# Mutating an antibody Fv against a DUF1858 protein

The target was a DUF1858 domain-containing protein from Tissierellia, possibly a single domain of it: MKLEKSTKIGELVEKYPEVKNFLKTLSPEYSNLDNPELFAMMKDIATLEMVAIKGGFEFDELKEKLENFINA

Starting Fv, numbered sequentially along each chain: VH: QVQLVQSGAEVKKPGSSVKVSCKASGYTSTDLNINWVRQAPGQGLEYLGIITNKKGKANYNEKFKGRVTITADKSTSTAYMELSSLRSEDTAVYYCARLVRLENGGQSFKYVWGQGTMVTVSS VL: DVVMTQSPLSLPVTLGQPASISCRSSQSVLDDYVFPSLYWFQQRPGQSPRRLIYQVSNRDSGVPDRFSGSGSGTDFTLKISRVEAEDVGVYYCMQQLGYLYTFGQGTKLEIK

Modelled complex:
């Protein structure tokens, strides 16, 4: 899939389930991805731009990390 | 053990600039950002800005935009904060801080602060 | 534009007793409940700050379990179940909204 600023976290995790665990290795800000109730709330509203900001990344930086992980 | 070591204290005149360095040593994560915070004598903490460690792009507190410049040199593991057009109100201890990954591949992190750099602005 | 208001600003506590510090944000963190960005820091006298709690309720590595964080929306609390002498210092909450980080004024905890 193409990773854009507007891509929802739920779309990404549905296609690549291991992305959830990968994100947690990048920042403690992503530790609550394990909480099913919080993830259910966020999956359709949290964009990759929001995810990048919360982890302290520029979007292009996060995109590169995700693409490298997905294509490995 | 991970440490952030800052440059020494500085005494500056109003209208001049100061540049504080923050060097990481020991084990460090390549992907975690560097934050800058200050504290005037007897006052609380005030956020200045953040720089991404890898790409070196900075974001600033609006209060300081135009006077503060944050940069990084990845080859020396050193970040810099420069504050220009100094005033007496800028007298403060300046801190750098960052998250450090404690174990390879783990989710254990520690938030590490530098020792602080006192900047005194006086005529 | 975000204002973080702490209460109380001064908190004298008897050793071994519980302590509670409140933090209120002028802007709701509901838009951020996806990744709630409310943090607690401790600064002991003469020392650099130390992060205690990230994302409302998660303790940093090495933080004793007598510290706990809670809250939602605009209202957040740091609790110390049994105050020890080493807990003396100033406690700050901080909110992240985008790249904007805002500290509360601080709460000075002291032993009476």
């Amino acid at each position: 899939m193409k990773l854009e600023k507007s891509t929802k976290i739920g779309e990404l995790v549905e296609k690549y389930p291991e992305v959830k665990n990968f994100l947690k290795t990048l920042s403690p800000e992503y530790s609550n991805l394990d909480n099913p109730e919080l993830f259910a709330m966020m999956k359709d509203i949290a964009t990759l731009e929001m995810v990048a900001i919360k982890g302290g990344f520029e979007f292009d930086e996060l995109k590169e990390k995700l693409e490298n992980f997905i294509n490995a | 053990q991970v440490q952030l070591v800052q440059s020494g204290a500085e005494v500056k005149k109003p209208g001049s600039s100061v540049k504080v360095s923050c060097k990481a040593s020991g084990y460090t994560s390549t992907d975690l950002n560097i934050n800058w915070v200050r504290q005037a004598p007897g006052q609380g903490l005030e956020y200045l800005g953040i720089i991404t460690n890898k790409k070196g792009k900075a974001n600033y507190n609006e209060k300081f935009k135009g006077r503060v410049t944050i940069t990084a040199d990845k080859s020396t593991s050193t970040a810099y904060m420069e504050l220009s057009s100094l005033r007496s109100e800028d007298t403060a201890v300046y801190y750098c801080a960052r998250l450090v990954r404690l174990e390879n591949g783990g989710q254990s992190f520690k938030y590490v602060w530098g020792q602080g750099t006192m900047v005194t602005v006086s005529s | 534009d975000v204002v973080m208001t702490q209460s109380p600003l001064s908190l004298p506590v008897t050793l071994g007793q519980p302590a509670s510090i409140s933090c209120r944000s002028s802007q709701s963190v509901l838009d951020d409940y996806v990744f709630p960005s409310l943090y607690w820091f401790q600064q002991r006298p003469g020392q650099s700050p130390r992060r205690l709690i990230y994302q409302v309720s998660n303790r940093d590595s090495g933080v004793p379990d007598r510290f706990s964080g809670s809250g939602s929306g605009t209202d957040f609390t740091l609790k110390i179940s049994r105050v020890e002498a080493e807990d003396v210092g100033v406690y700050y909450c901080m909110q992240q909204l985008g790249y904007l980080y805002t500290f509360g004024q601080g709460t000075k905890l002291e032993i009476k």

All structures and binding effects described here came from computed models of the complex, and none was measured.

## CDR-H1 and the other binding loops

Round 1 made heavy-chain N33R in CDR-H1 and heavy-chain K55D in CDR-H2, adding one positive charge and reversing another. The starting Fv, the first baseline, could not be placed reliably on the target, so its residues had no assignable contacts. All told, the variant was predicted to bind about as well as the baseline. Its placement was also uncertain, and neither mutation was kept.

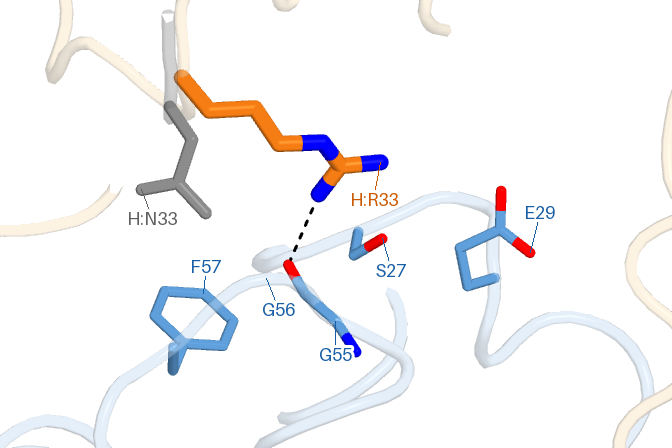
Heavy-chain N33R near target S27, E29 and G55 to F57, with the old side chain gray, the new one orange and target residues blue. In every panel, a dashed line is a polar contact in that particular model; a bond that most other predictions lack is treated as absent in the text.

Round 2 paired heavy-chain D31G in CDR-H1 with heavy-chain F109I in CDR-H3, removing an acid and an aromatic ring. Predicted engagement of the target waned, and the pair was dropped. No dependable contacts emerged to explain the loss.

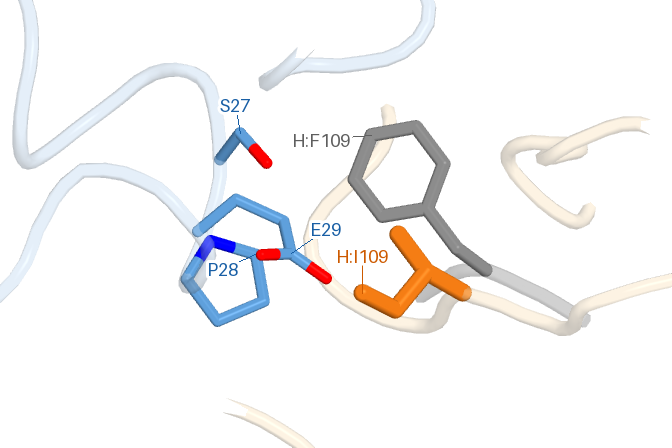
Heavy-chain F109I near target S27, P28 and E29, with the old binder laid onto the new pose.

Round 3 put a charge in place of the same ring with heavy-chain F109K, alongside light-chain N58T in CDR-L2. Here the mutations lowered predicted binding and were set aside. The complex remained unresolved, as did the cause.

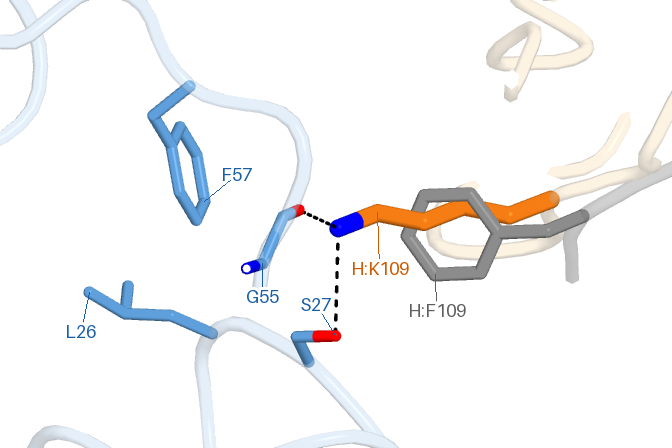
Heavy-chain F109K near target L26, S27, G55 and F57, with the old binder laid onto the new pose.

## CDR-L1 and the heavy-chain loops

Round 4 removed a positive charge with heavy-chain K55N and made a nonpolar CDR-L1 position acidic with light-chain V34D. According to the prediction, the variant bound worse than the baseline. It gave no trustworthy structure to interpret and was discarded.

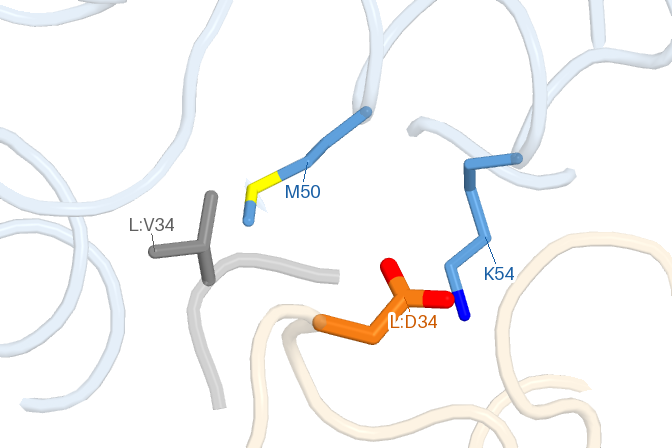
Light-chain V34D near target M50 and K54, with the old binder laid onto the new pose.

Round 5 enlarged two side chains, through heavy-chain L32Y in CDR-H1 and light-chain S37Q in CDR-L1. Incorporating them was expected to reduce affinity, so the baseline stayed. The model was too uncertain to show whether bulk was the cause.

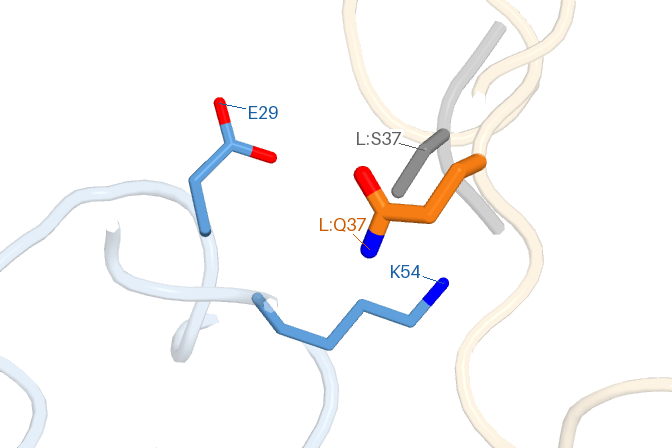
Light-chain S37Q near target E29 and K54.

Round 6 put two lysines into CDR-L1, as light-chain F35K and S37K. After these mutations, the modelled Fv held the target more loosely than the baseline did. No reliable contacts accounted for this, and both were dropped.

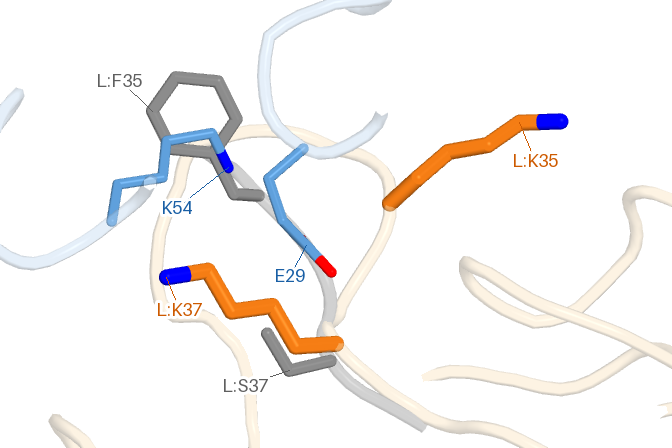
Light-chain F35K and S37K near target E29 and K54, with the old binder laid onto the new pose.

Round 7 exchanged two hydroxyl-bearing residues for branched nonpolar ones, with heavy-chain T52I in CDR-H2 and light-chain Y33V in CDR-L1. All told, the variant was predicted to bind more strongly, and it became the baseline. The Fv now took a definite position, with heavy-chain I52 grazing target G56, F57 and E58, and light-chain V33 just reaching target M41. Such light contacts hardly explained the gain. Either mutation may instead have helped its loop fit the surface.

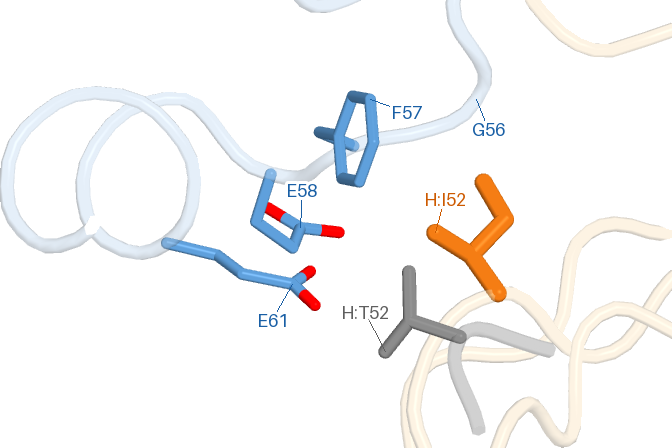
Heavy-chain T52I near target G56, F57, E58 and E61.

## CDR-H3, CDR-H1 and CDR-L1

Round 8 made heavy-chain R101A and G106L in CDR-H3. The arginine had hydrogen-bonded to the backbone of target T25, which the glycine had brushed. Predicted engagement waned sharply, and the pair was rejected. The Fv no longer settled in a reliable position. Alanine cannot supply that side-chain hydrogen bond, and leucine may have crowded the loop, but the two effects were not separated.

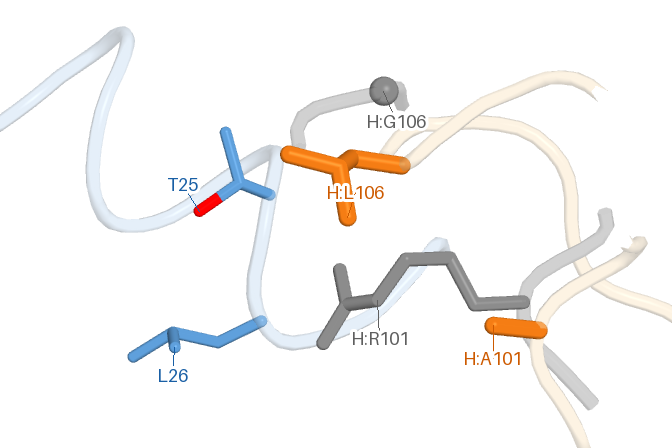
Heavy-chain R101A and G106L near target T25 and L26.

Round 9 made light-chain D32N and V34F in CDR-L1. The aspartate had formed a salt bridge with target K54, and the valine had rested against target M42, I45 and A46. Here the mutations kept predicted binding roughly steady, and the baseline stood. Light-chain N32 only skimmed target K54, while light-chain F34 lay against target M42 and A46. The ring may have offset the lost salt bridge, or neither change may have mattered much.

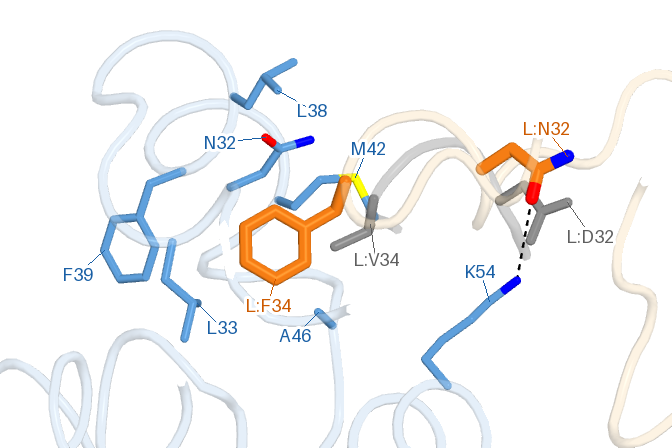
Light-chain V34F and D32N near target L33, L38, M42, A46 and K54.

Round 10 combined heavy-chain I34M in CDR-H1 with heavy-chain G106S. The isoleucine had made no lasting target contact, and the glycine had only brushed target T25. According to the prediction, the variant bound better than the baseline, and both mutations were carried forward. The methionine likewise had no steady partner, and the serine made the same faint contact, so the interface did not explain the gain. An effect on loop shape was one possibility.

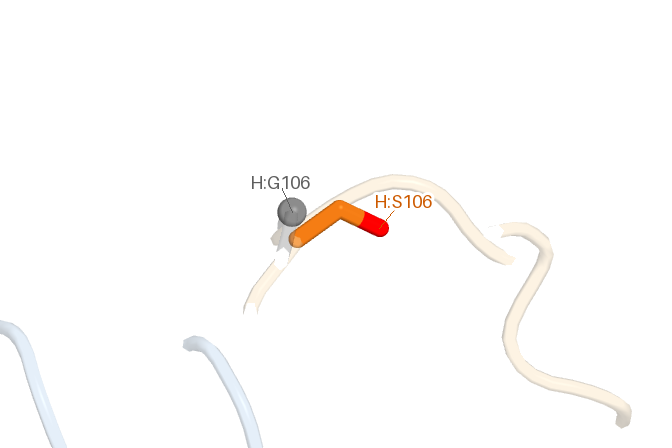
Heavy-chain G106S, with no target residue close enough to be drawn.

Round 11 made heavy-chain L99K and S106P in CDR-H3. The leucine had leaned on target P28, and the serine had grazed target T25. Incorporating the pair was expected to reduce affinity greatly, and it was dropped. The complex lost its defined arrangement. Lysine may have brought charge into a nonpolar contact, or proline may have forced an unsuitable bend in the loop.

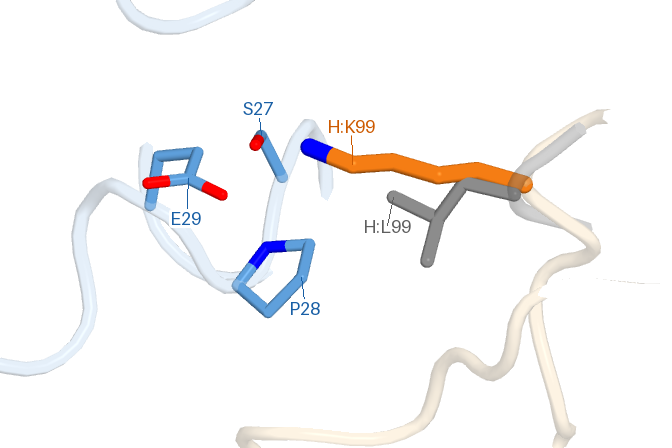
Heavy-chain L99K near target S27, P28 and E29, with the variant laid onto the earlier design's pose.

## CDR-L1 and CDR-L2

Round 12 paired light-chain D32N with light-chain Q55N in CDR-L2. The aspartate had its salt bridge to target K54. The glutamine had lain against target E29, hydrogen-bonding to its backbone and side chain and to target N32. After these mutations, the modelled Fv held the target more tightly than the baseline did, and both were kept.

Light-chain N32 had no steady contact. The shorter light-chain N55 retained the bond to the target E29 backbone and now bonded to target S31 and K54. A backbone hydrogen bond to target K54 moved from light-chain F35 to P36, and heavy-chain F109 lost contact with target L26. Neutral partners may thus have served the target lysine in place of the salt bridge, though neither mutation was tested alone.

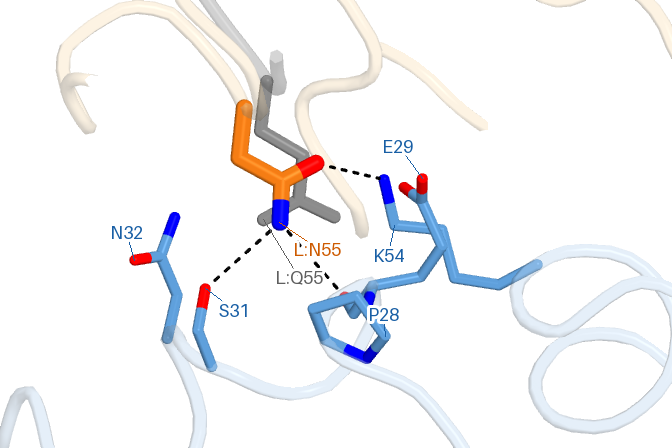
Light-chain Q55N near target P28, E29, S31, N32 and K54.

Round 13 made light-chain D31Q and V34F in CDR-L1. The aspartate had just reached target M50, and the valine had sat against target M42, I45, A46 and M50. All told, the variant was predicted to bind more strongly, and it became the baseline. Light-chain Q31 skimmed target M50 and I53, while light-chain F34 nestled among target I9, L33, M42, A46 and V51.

The ring plausibly filled this hydrophobic patch better than valine. Yet the same mutation had brought no net gain in round 9, when it did not reach target I9, L33 or V51. Any benefit therefore seemed to depend on the surrounding residues, and light-chain Q31 may have shared the credit.

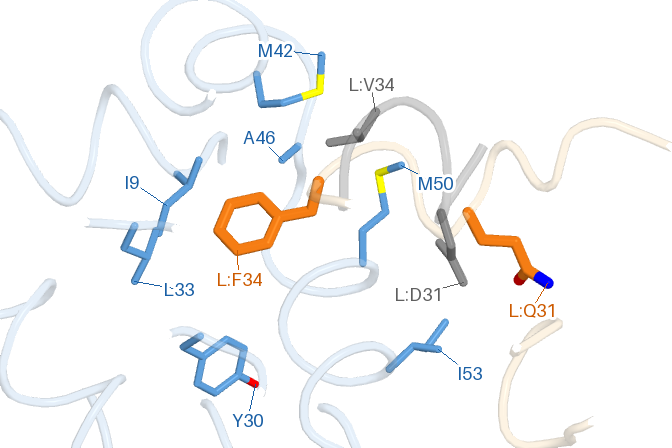
Light-chain V34F and D31Q near target I9, L33, M42, A46, M50 and I53.

## CDR-H3 and the light-chain loops

Round 14 combined heavy-chain L99I with light-chain N58F. The leucine had rested on target P28, and the asparagine had hydrogen-bonded to target S31. Predicted engagement persisted essentially unchanged, and neither mutation was adopted. Isoleucine preserved the proline contact, while phenylalanine lay against target S31 and N32. The first swap was conservative, and the second may have traded a hydrogen bond for packing of similar value.

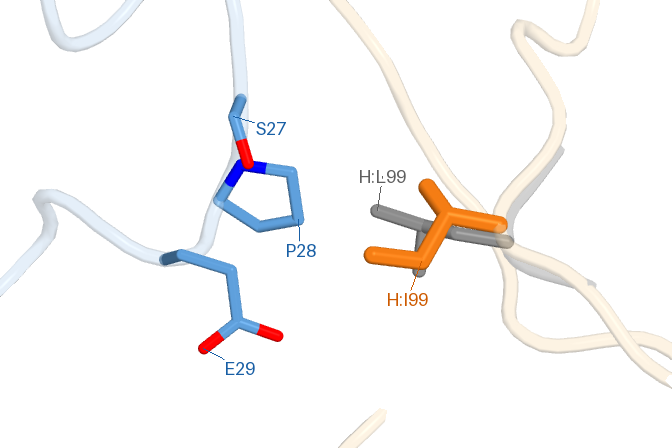
Heavy-chain L99I near target S27, P28 and E29.

Round 15 made heavy-chain F109V and, in CDR-L1, light-chain P36S. The phenylalanine had covered target S27 and P28, and the proline had lightly touched target K54. Here the mutations lowered predicted binding steeply and were rejected. The Fv shifted, leaving heavy-chain V109 against target P28 alone and light-chain S36 grazing target N32 and L38. Heavy-chain L99 lost target P28, although hydrogen bonds appeared from the light-chain F35 backbone to target N32 and from light-chain Y39 to target K54. Losing either the aromatic bulk or the proline's stiffness could have unseated the Fv.

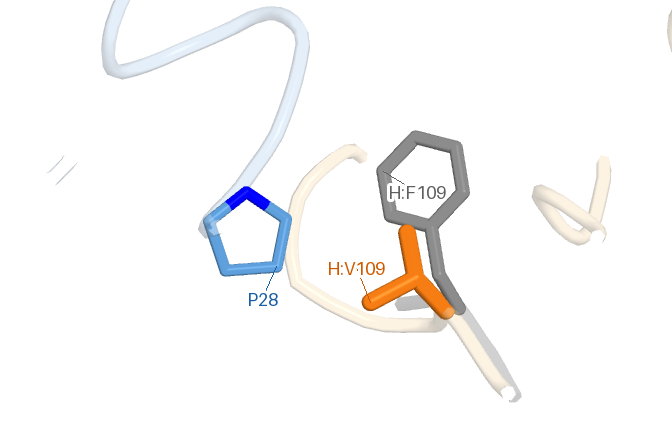
Heavy-chain F109V near target P28, with the old binder laid onto the new pose.

Round 16 paired heavy-chain F109V with light-chain V33M, replacing the ring over target S27 and P28 and a valine that had brushed target M42 and M50. According to the prediction, the variant bound far worse than the baseline, and it was discarded. Heavy-chain V109 again kept only target P28, light-chain M33 grazed target M41, and heavy-chain R101 lost its bond to the target T25 backbone. Two large losses sharing one mutation suggested that the ring helped seat CDR-H3, although it was never changed alone.

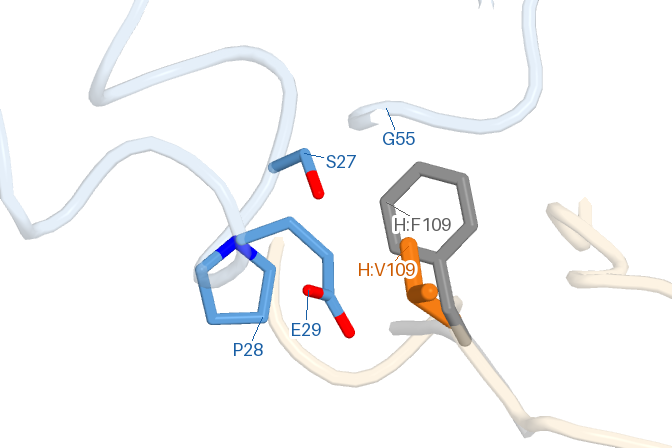
Heavy-chain F109V near target S27, P28, E29 and G55, with the old binder laid onto the new pose.

Round 17 made light-chain Y39R in CDR-L1 and light-chain N58P. The tyrosine had pressed against target E29 and hydrogen-bonded to it, and the asparagine had bonded to target S31. Incorporating the pair was not expected to alter affinity appreciably, so the baseline stayed. Light-chain R39 formed a salt bridge with target E29, and light-chain P58 had no steady partner. Light-chain P36 gained contact with target L38, while light-chain S37 lost its bond to target K54. These gains and losses may have cancelled.

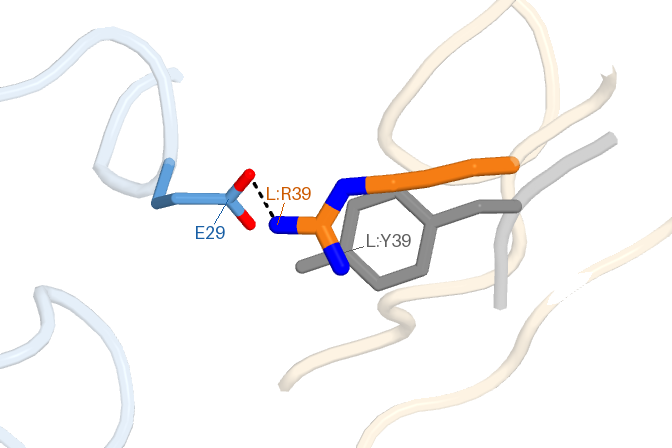
Light-chain Y39R near target E29.

## The whole interface

The best design was the one from round 13: VH: QVQLVQSGAEVKKPGSSVKVSCKASGYTSTDLNMNWVRQAPGQGLEYLGIIINKKGKANYNEKFKGRVTITADKSTSTAYMELSSLRSEDTAVYYCARLVRLENGSQSFKYVWGQGTMVTVSS VL: DVVMTQSPLSLPVTLGQPASISCRSSQSVLQNVFFPSLYWFQQRPGQSPRRLIYNVSNRDSGVPDRFSGSGSGTDFTLKISRVEAEDVGVYYCMQQLGYLYTFGQGTKLEIK

It carried heavy-chain I34M, T52I and G106S with light-chain D31Q, D32N, Y33V, V34F and Q55N. It was predicted to bind far better than the start, through a confidently modelled interface.

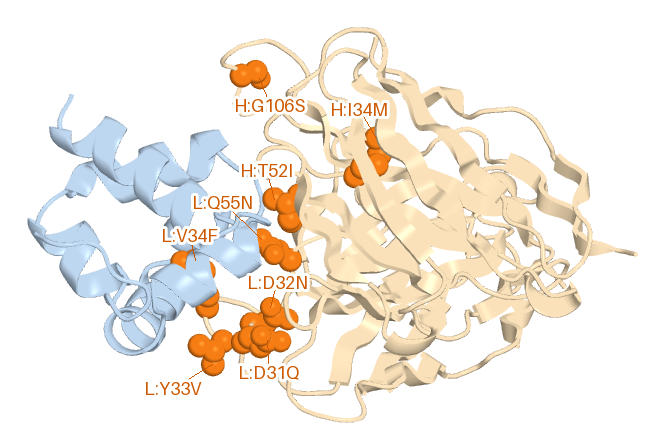
The whole final complex, with the target pale blue, the binder pale orange and side chains that differ from the start as orange spheres.

The predictions favored nonpolar cover for two parts of the target. An aromatic ring at light-chain 34 met target I9, L33, M42, A46 and V51, with light-chain F35 beside it on target N32, L38 and K54. Target P28 was covered by aromatic heavy-chain F109, light-chain framework Y54 and an aliphatic residue at heavy-chain 99, where leucine or isoleucine served.

Around these, the models favored polar partners. Light-chain N55 and S37 hydrogen-bonded to target K54, and the asparagine also reached target S31 and the E29 backbone. Target E29 accepted tyrosine or arginine at light-chain 39, while light-chain 58 appeared tolerant in the established interface. Heavy-chain R101 and N33 bonded to the target backbone at T25 and G56, and light-chain Q96 and Y99 did so at target I53 and F57. Heavy-chain K57 formed a salt bridge with target E58. Like charges remained close between heavy-chain D31 and target E61, and between heavy-chain K54 and target K65.

The predictions disfavored variants that removed the heavy-chain F109 ring or R101, put lysine at heavy-chain 99, or put leucine or proline at heavy-chain 106. They also disfavored those with an acid at light-chain 34, lysine at light-chain 35, serine at light-chain 36 or a long side chain at light-chain 37. Because every mutation came with a partner, each of these cautions remained an inference.